Coenzyme F420:L-glutamate ligase from Archaea presents a chemically mixed site. Aromatic and aliphatic side chains lie beside an exposed loop backbone, with both acidic and basic groups around them, so a binder has to cover a greasy surface without leaving its polar neighbours unsatisfied. Ours is a 94-residue minibinder. All structures and outcomes here are computed predictions, untested by experiment.

Target sequence: MELDACIKGRRSIRKFEDKPVPKEVIDELLEAGVSAPSGMNAKPWRFVVIESRDVIRRLSKITKEVLLKGQWPDNLKESFKSERDVIFYGAPLLILMCVPKKEDWRMVNLLDCGLAAQNMFLKAYQEGLGSCFIGFADFLNQDPKMLAEVGVPEDHELIAPMIFGYPAEKPTPKSHEIKILNWIK

Starting binder, our first reference: MTEREKAIEALMKEIARELSKVNAKFLRDNGKAEDGLQFGVIANEAKGQTAILLFALDKEDEPDHDNMYAAHVPASSTLDEVIAAFRGLQKHFQ

The predicted pose of the binder on its target:
């Protein structure tokens, strides 16, 4: 599959088949991630790979418990209280991309994680997978004990919680506007 | 309920009043969620920020991720600064 097809075709996927992601494909996702450039060649990315549905469901529940401390409409509060996995959408694979906590490097580490994550999403699409960046799961950083239980050291920050799986949906195509502030010749 | 939680709830009521002015137009123009626009507010303590979300609902009464927008403001932000952030989010629905 050509690169342009992956760039244009990749969409955030939130419905998945109950089919596991093969280990060799997981390895290819991780290799794609670490092939990204990084500031000062720091390669700050550290990964926790979670294939256990029970662990993913538990992380979803904890994330919802943190979210319930916020102010939400009643229907969303009920979703967070329910047993449904409205955080990871029942995905068979969760990859947590983390970096060492270094305040003076944090902006660079965030950019590095964005580059690595996009490589992983494009590679996932090439392998026939769907993927999604789960912004709500960033709130797991407020439960460092749970993060430590899944292998995220206390001196690391979770930057990119990412789900992967074989897609059970086909998103509606969307056009994108290019906004150019200036073009200097 | 803590004093911070009470202040956030009062802020959500003020913001809901502002948002009601757009909901009917958005629904007519887009055929989206019949319950109107929804909003959420939560502290992101790890980043020292408050996350503010404005979103529509899909047919299943779940957040419509194609019509969900967020702003992040410092945890120290005043009510006026939060309202300004919400007004910025409203532009996505005009």
């Amino acid at each position: 599959m050509e690169l342009d097809a992956c760039i244009k075709g990749r969409r955030s996927i939130r419905k998945f088949e109950d089919k596991p992601v093969p280990k060799e494909v997981i390895d290819e996702l991780l290799e794609a991630g670490v092939s990204a450039p990084s500031g000062m060649n720091a390669k700050p990315w550290r990964f926790v790979v979670i294939e256990s549905r029970d662990v993913i469901r538990r992380l979803s529940k904890i994330t919802k418990e943190v979210l319930l401390k916020g102010q939400w409409p009643d229907n969303l509060k009920e979703s967070f209280k329910s047993e449904r996995d409205v955080i990871f959408y029942g995905a068979p694979l969760l990859i947590l991309m983390c970096v060492p906590k270094k305040e003076d490097w944090r902006m660079v580490n965030l950019l590095d994680c964005g580059l690595a994550a996009q490589n992983m999403f494009l590679k996932a699409y090439q392998e026939g997978l769907g993927s999604c960046f789960i912004g709500f799961a960033d709130f797991l950083n407020q439960d460092p004990k749970m993060l430590a239980e899944v292998g995220v050291p206390e001196d690391h920050e979770l930057i990119a919680p990412m789900i992967f799986g074989y897609p059970a949906e086909k998103p509606t195509p969307k056009s994108h506007e290019i906004k150019i502030l200036n073009w200097i010749k | 309920m803590t004093e911070r939680e009470k202040a956030i709830e009062a802020l959500m009521k003020e913001i809901a009043r502002e948002l009601s002015k757009v909901n009917a137009k958005f629904l007519r123009d887009n055929g989206k969620a019949e319950d109107g626009l929804q909003f959420g507010v939560i502290a992101n303590e790890a980043k020292g920020q408050t996350a503010i979300l404005l979103f529509a609902l899909d047919k299943e009464d779940e957040p419509d991720h194609d019509n969900m927008y967020a702003a992040h403001v410092p945890a120290s932000s005043t009510l006026d600064e939060v309202i300004a952030a919400f007004r910025g989010l409203q532009k996505h629905f005009q």

## Design 1: Gly40Trp + Asn44Leu

We begin with Gly40Trp + Asn44Leu, whose predicted binding is far weaker than the reference's. In the binder's first strand, Gly40 grazes target Gln71 and Trp72, and Asn44 rests against Phe139. The variant cannot be placed reliably, and neither substitution can be blamed alone.

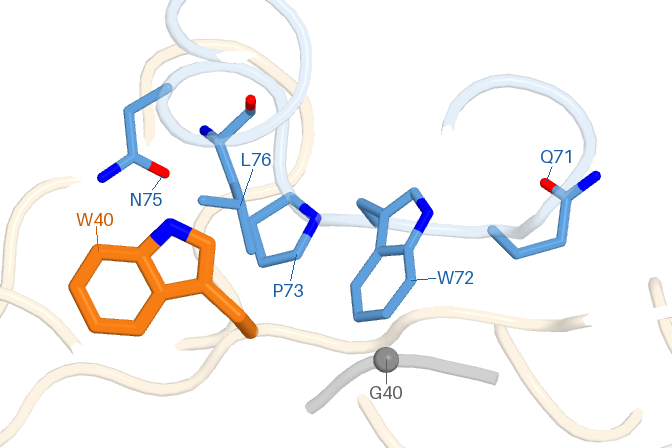
Gly40Trp overlaid on the earlier pose, with the old residue gray, the new one orange, and target residues including Gln71, Trp72 and Pro73 blue. Here and below, any dashes link polar atoms that lie close in one sampled model; the text counts only contacts that most of the models share.

## Design 2: Ile42Tyr

The computed consequence of Ile42Tyr is greatly weakened binding. Binder Ile42, on the same strand, nestles among target Leu67, Gly70, Trp72 and Phe139. No convincing complex emerges with tyrosine, whose long, hydroxyl-tipped side chain probably fits this hydrophobic pocket poorly.

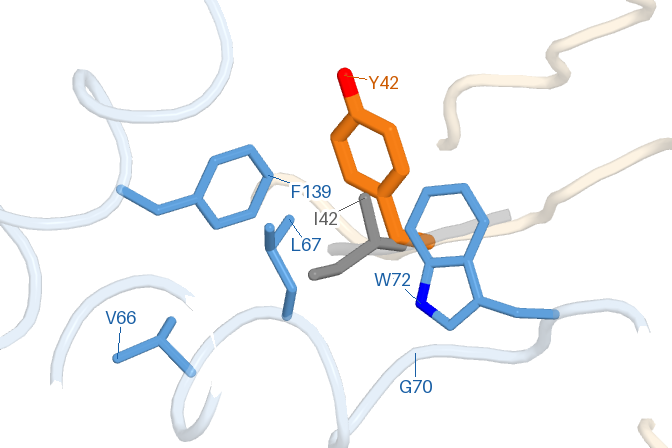
Ile42Tyr among target Val66, Leu67, Gly70, Trp72 and Phe139.

## Design 3: Phe55Trp

If Phe55Trp is introduced, binding is predicted to improve. On the binder's second strand, phenylalanine covers target Pro73 and Leu76. The larger indole keeps both and reaches Trp72, plausibly burying more nonpolar surface. Binder Gln38 gains a hydrogen bond to target Asn75, while binder Asp61 and Pro63 lose contacts. This becomes the reference.

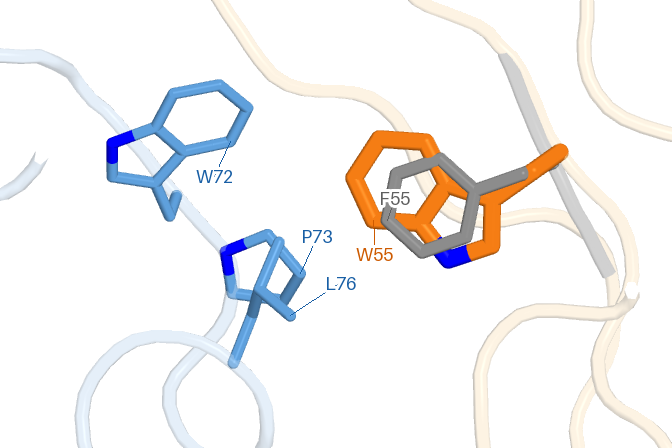
Phe55Trp beside target Trp72, Pro73 and Leu76.

## Design 4: Ile42Val

Following Ile42Val, modelled affinity falls sharply. Valine keeps the branching of isoleucine but is one carbon smaller, and no dependable pose remains. Presumably the pocket between target Leu67, Trp72 and Phe139 needs filling, and hydrophobic character alone is insufficient.

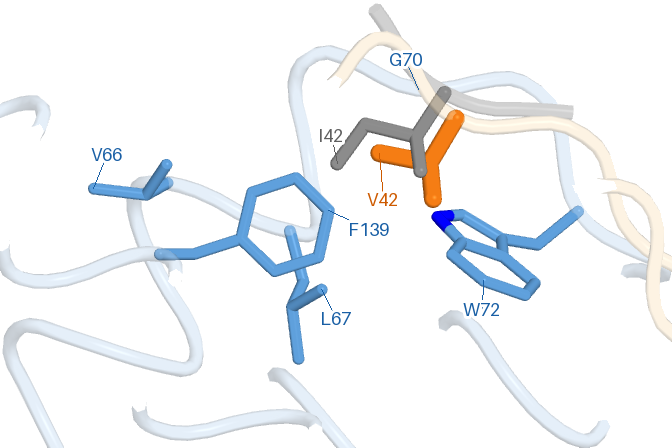
Ile42Val among target Leu67, Gly70, Trp72 and Phe139.

## Design 5: Gly40Ile

Swapping in Gly40Ile is expected to leave a much weaker binder. Glycine's light touch on target Gln71 and Trp72 gives way to an uncertain placement, suggesting that a branched side chain obstructs the strand's close approach.

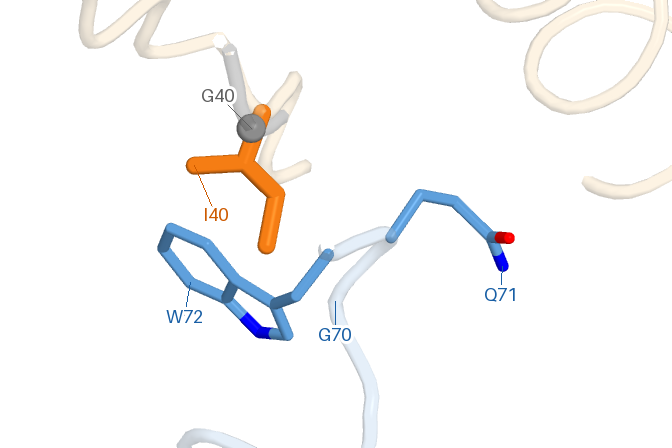
Gly40Ile overlaid on the earlier pose, near target Gly70, Gln71 and Trp72.

## Design 6: Met12Lys + Gly40Leu

Next is Met12Lys + Gly40Leu, and its predicted binding is far weaker. Met12, in the binder's first helix, lies against target Gln71 in the reference, but the variant has no trustworthy pose. Crowding at binder position 40 is plausible, though the new charge could also contribute.

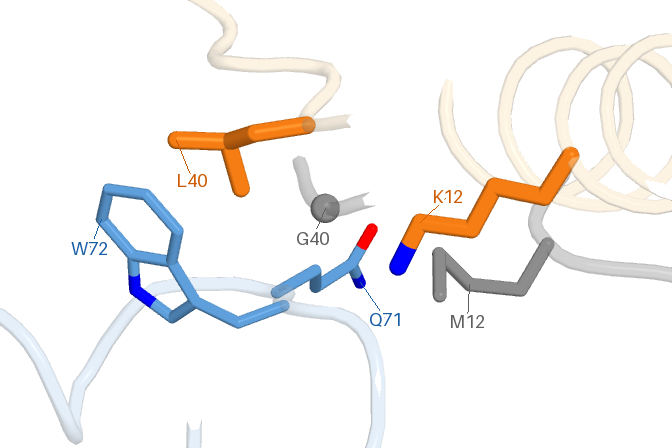
Met12Lys + Gly40Leu near target Gln71 and Trp72.

## Design 7: Lys47Arg

The predicted consequence of Lys47Arg is strengthened binding. Lysine in this binder loop sits near the like charge of target Arg106. Arginine does too, but it packs against that residue, forms salt bridges with Asp138 and Glu157, and hydrogen-bonds to the Leu158 backbone. Its broad guanidinium group seems suited to engaging several acceptors at once. Binder Asn44 also gains a hydrogen bond to target Asp138, and we carry the substitution forward.

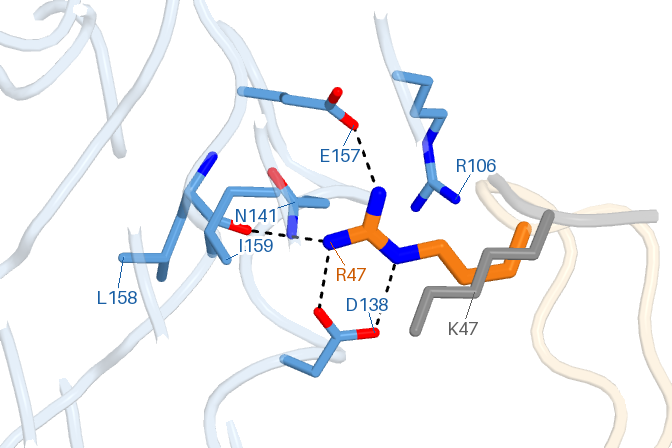
Lys47Arg with target Arg106, Asp138, Glu157 and Leu158.

## Design 8: Glu45Asn

If Glu45Asn is introduced, computed binding weakens greatly. Both residues only brush target Gln142 from the binder's loop, and binder Arg47 even gains packing against target Glu157. The substitution removes a negative charge, but the contacts do not explain the loss.

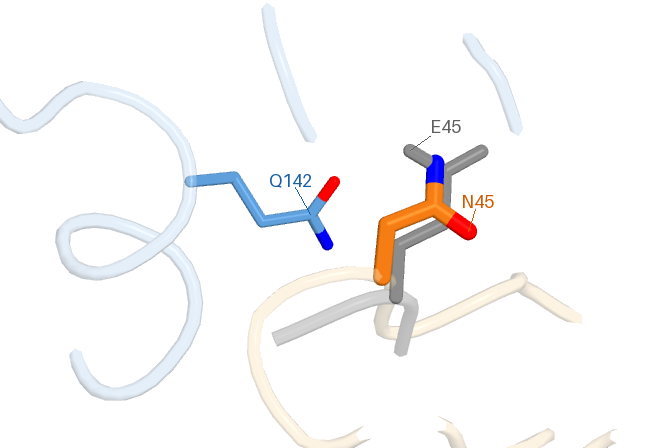
Glu45Asn beside target Gln142.

## Design 9: Asn44Tyr

Predicted affinity after Asn44Tyr drops far below the reference's. Tyrosine still meets target Phe139 but loses the hydrogen bond to Asp138, and binder Arg47 trades its Asp138 salt bridge for one with target Glu103. The small amide apparently supports a polar network that the ring disrupts.

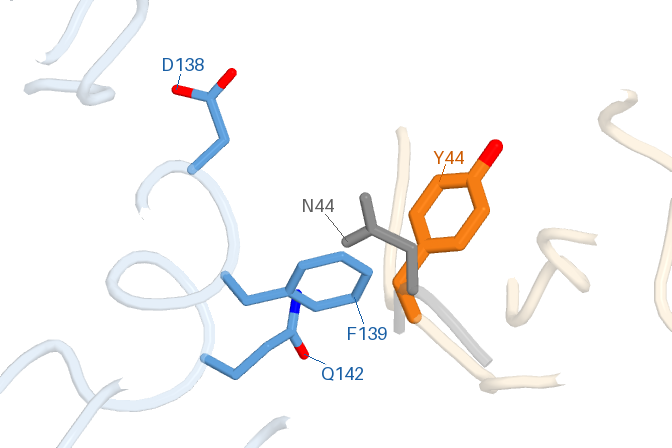
Asn44Tyr with target Asp138, Phe139 and Gln142.

## Design 10: Ile42Arg

Swapping in Ile42Arg gives a binder predicted to be much weaker. Isoleucine's hydrophobic packing is replaced by no credible arrangement, probably because arginine is too long for the pocket and its charge is costly to bury.

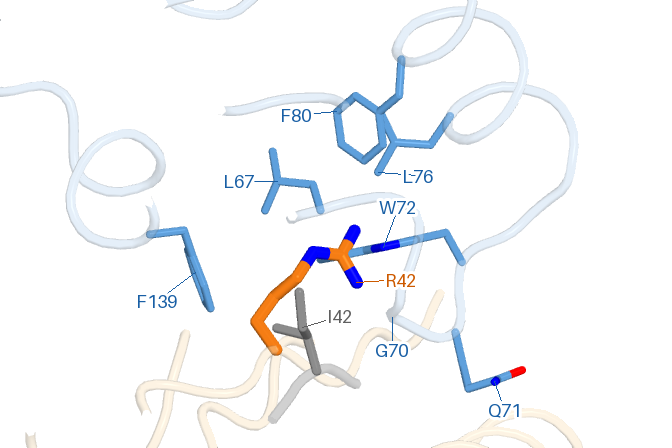
Ile42Arg overlaid on the earlier pose, among target Leu67, Trp72, Phe80 and Phe139.

## Design 11: Glu62Gln

Here we assess Glu62Gln, whose modelled binding is on par with the reference's. The binder loop loses its salt bridge to target Arg84, and glutamine merely skims Ser79. Binder Asp61 and Pro63 regain contacts with target Asn75 and Leu76, which may compensate. The reference keeps glutamate.

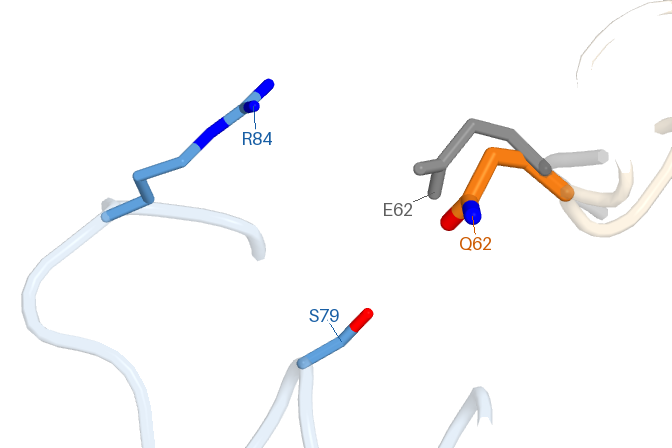
Glu62Gln near target Ser79 and Arg84.

## Design 12: Ala46Val

The expected result of Ala46Val is severely weakened binding. Alanine in the binder's loop sits against target Asn141, whereas valine hardly reaches Arg106 and Glu157 in a shifted pose. Binder Asn44 and Arg47 both lose their bonds to target Asp138, a likely source of the penalty.

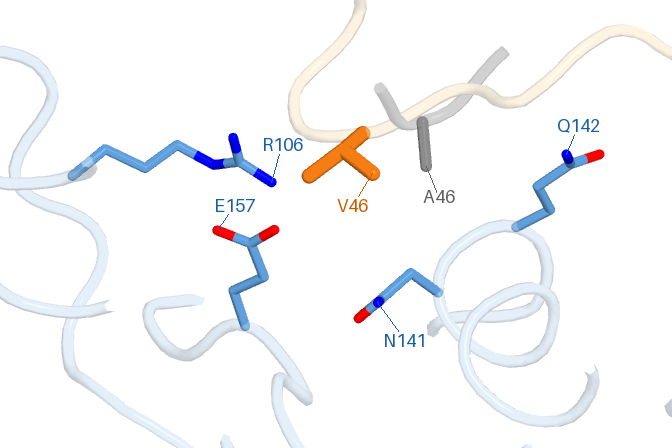
Ala46Val with target Arg106, Asn141, Gln142 and Glu157.

## Design 13: Gly88Glu

If Gly88Glu is introduced, predicted binding stays about the same. This position in the binder's second helix makes no persistent target contact with either residue, and the reference is unchanged.

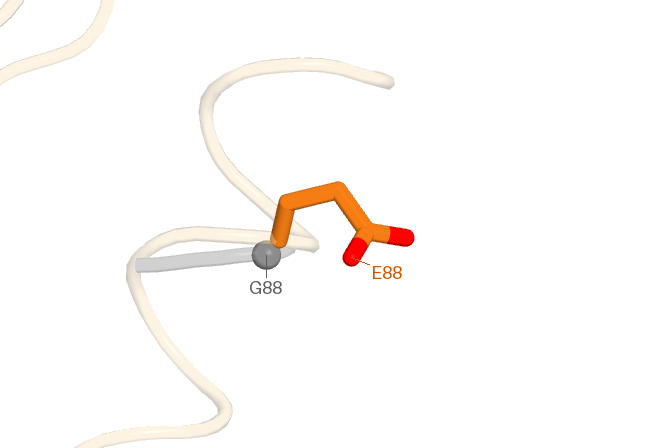
Gly88Glu, with no target residue near enough to be drawn.

## Design 14: Met12Ser + Ala51Val

Computed affinity increases with Met12Ser + Ala51Val. Serine keeps methionine's contact with target Gln71, and binder Glu9 joins in. Position 51, on the binder's second strand, has no lasting target contact before or after, so any effect there may be internal. Their contributions cannot be separated, and both enter the reference.

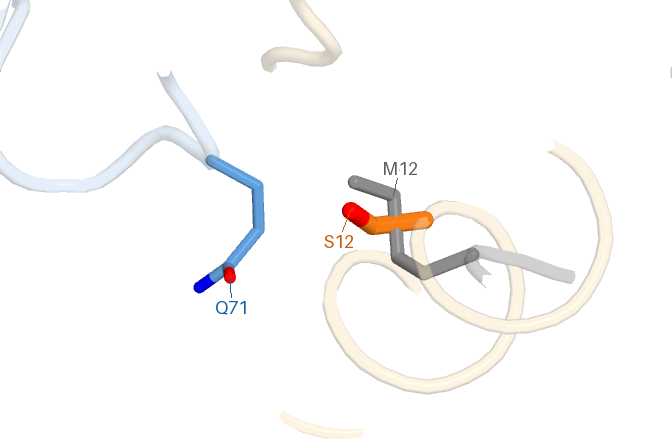
Met12Ser beside target Gln71.

## Design 15: Gly40Leu

Swapping in Gly40Leu alone is predicted to leave a far weaker binder. Leucine presses on target Gly70 and Trp72, where glycine made little contact, but binder Ile42 loses Trp72 and binder Gln38 loses its bond to target Asn75. As with the other bulky replacements here, the added volume seems to prevent close seating.

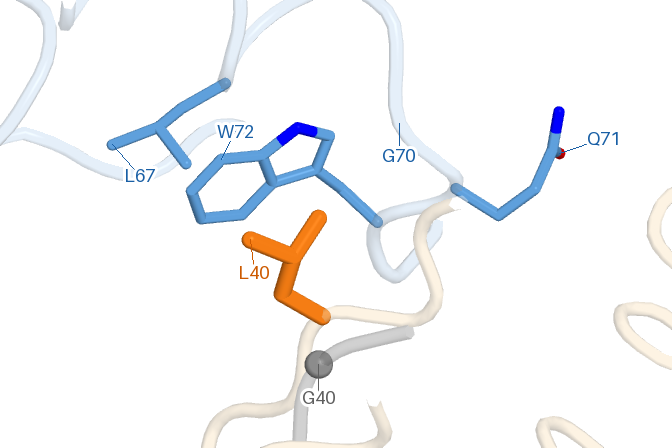
Gly40Leu with target Leu67, Gly70, Gln71 and Trp72.

## Design 16: Val41Asn + Glu62Asp

For Val41Asn + Glu62Asp, modelled binding is much weaker than the reference's. Binder position 41 keeps its backbone hydrogen bond with target Gln71, while position 62 loses what is by now a marginal contact with Arg84. Binder Glu9 and Ser12 leave Gln71, and binder Asn44 loses its bond to target Asp138. Asparagine's lower preference for strands may matter, but neither substitution is tested alone.

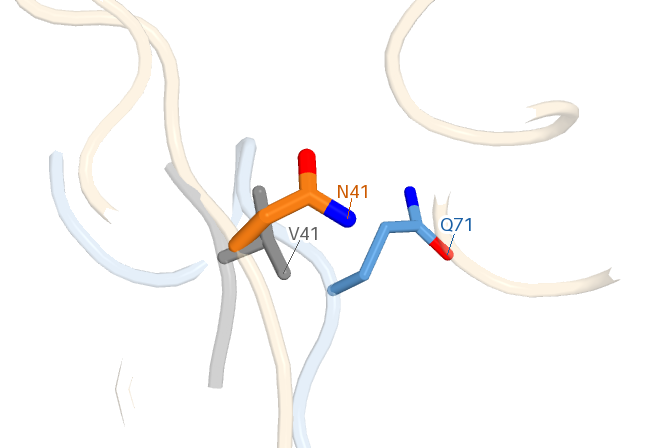
Val41Asn beside target Gln71.

## Design 17: Gln38Phe + Ala46Thr

The predicted effect of Gln38Phe + Ala46Thr is stronger binding. On the binder's first strand, phenylalanine gives up the hydrogen bond to target Asn75 but stays against Pro73, a good partner for an aromatic ring. Threonine retains target Asn141; since similarly shaped valine does not, its hydroxyl may suit this polar spot. Binder Glu45 gains a backbone hydrogen bond to target Gln142, binder Arg47 adds packing against Glu157, and binder Ala16 replaces Glu9 and Ser12 at target Gln71. Neither substitution earns sole credit, and both are kept.

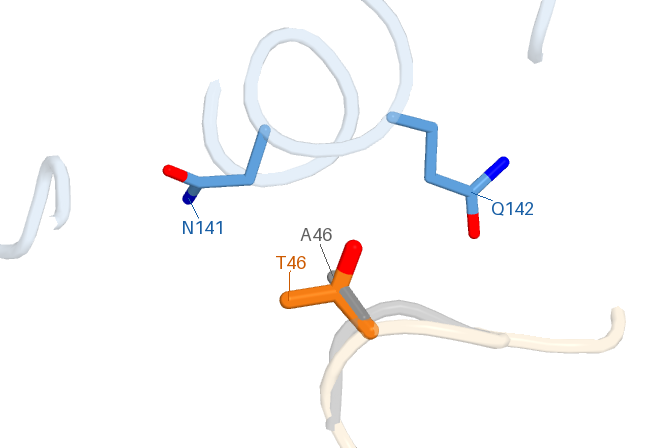
Ala46Thr beside target Asn141 and Gln142.

## What the target asks of a binder

Design 17 is the best overall, with predicted binding far stronger than at the start. It carries Met12Ser + Gln38Phe + Ala46Thr + Lys47Arg + Ala51Val + Phe55Trp.

Final sequence: MTEREKAIEALSKEIARELSKVNAKFLRDNGKAEDGLFFGVIANETRGQTVILLWALDKEDEPDHDNMYAAHVPASSTLDEVIAAFRGLQKHFQ

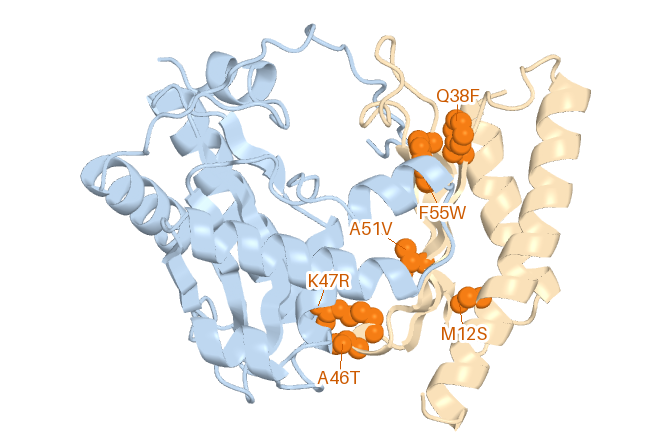
The final complex, with the target pale blue, the binder pale orange, and side chains that differ from the start as orange spheres.

The predictions favor a closely seated first strand, with glycine at binder position 40, the Val41 backbone paired with target Gln71, and isoleucine at 42 filling the hydrophobic pocket. Alongside, binder Leu53 covers target Trp72 and Phe136, and tryptophan at 55 spans Trp72, Pro73 and Leu76.

At the polar edge, they favor binder Asn44 and Arg47 engaging target Asp138, with the arginine also reaching Glu157. Glutamate is preferred to asparagine at binder position 45, and alanine or threonine is accommodated at 46. The salt bridge from binder position 62 appears dispensable. The changes to avoid in the binder are bulk at 40, a smaller, aromatic or charged residue at 42, tyrosine at 44 and valine at 46.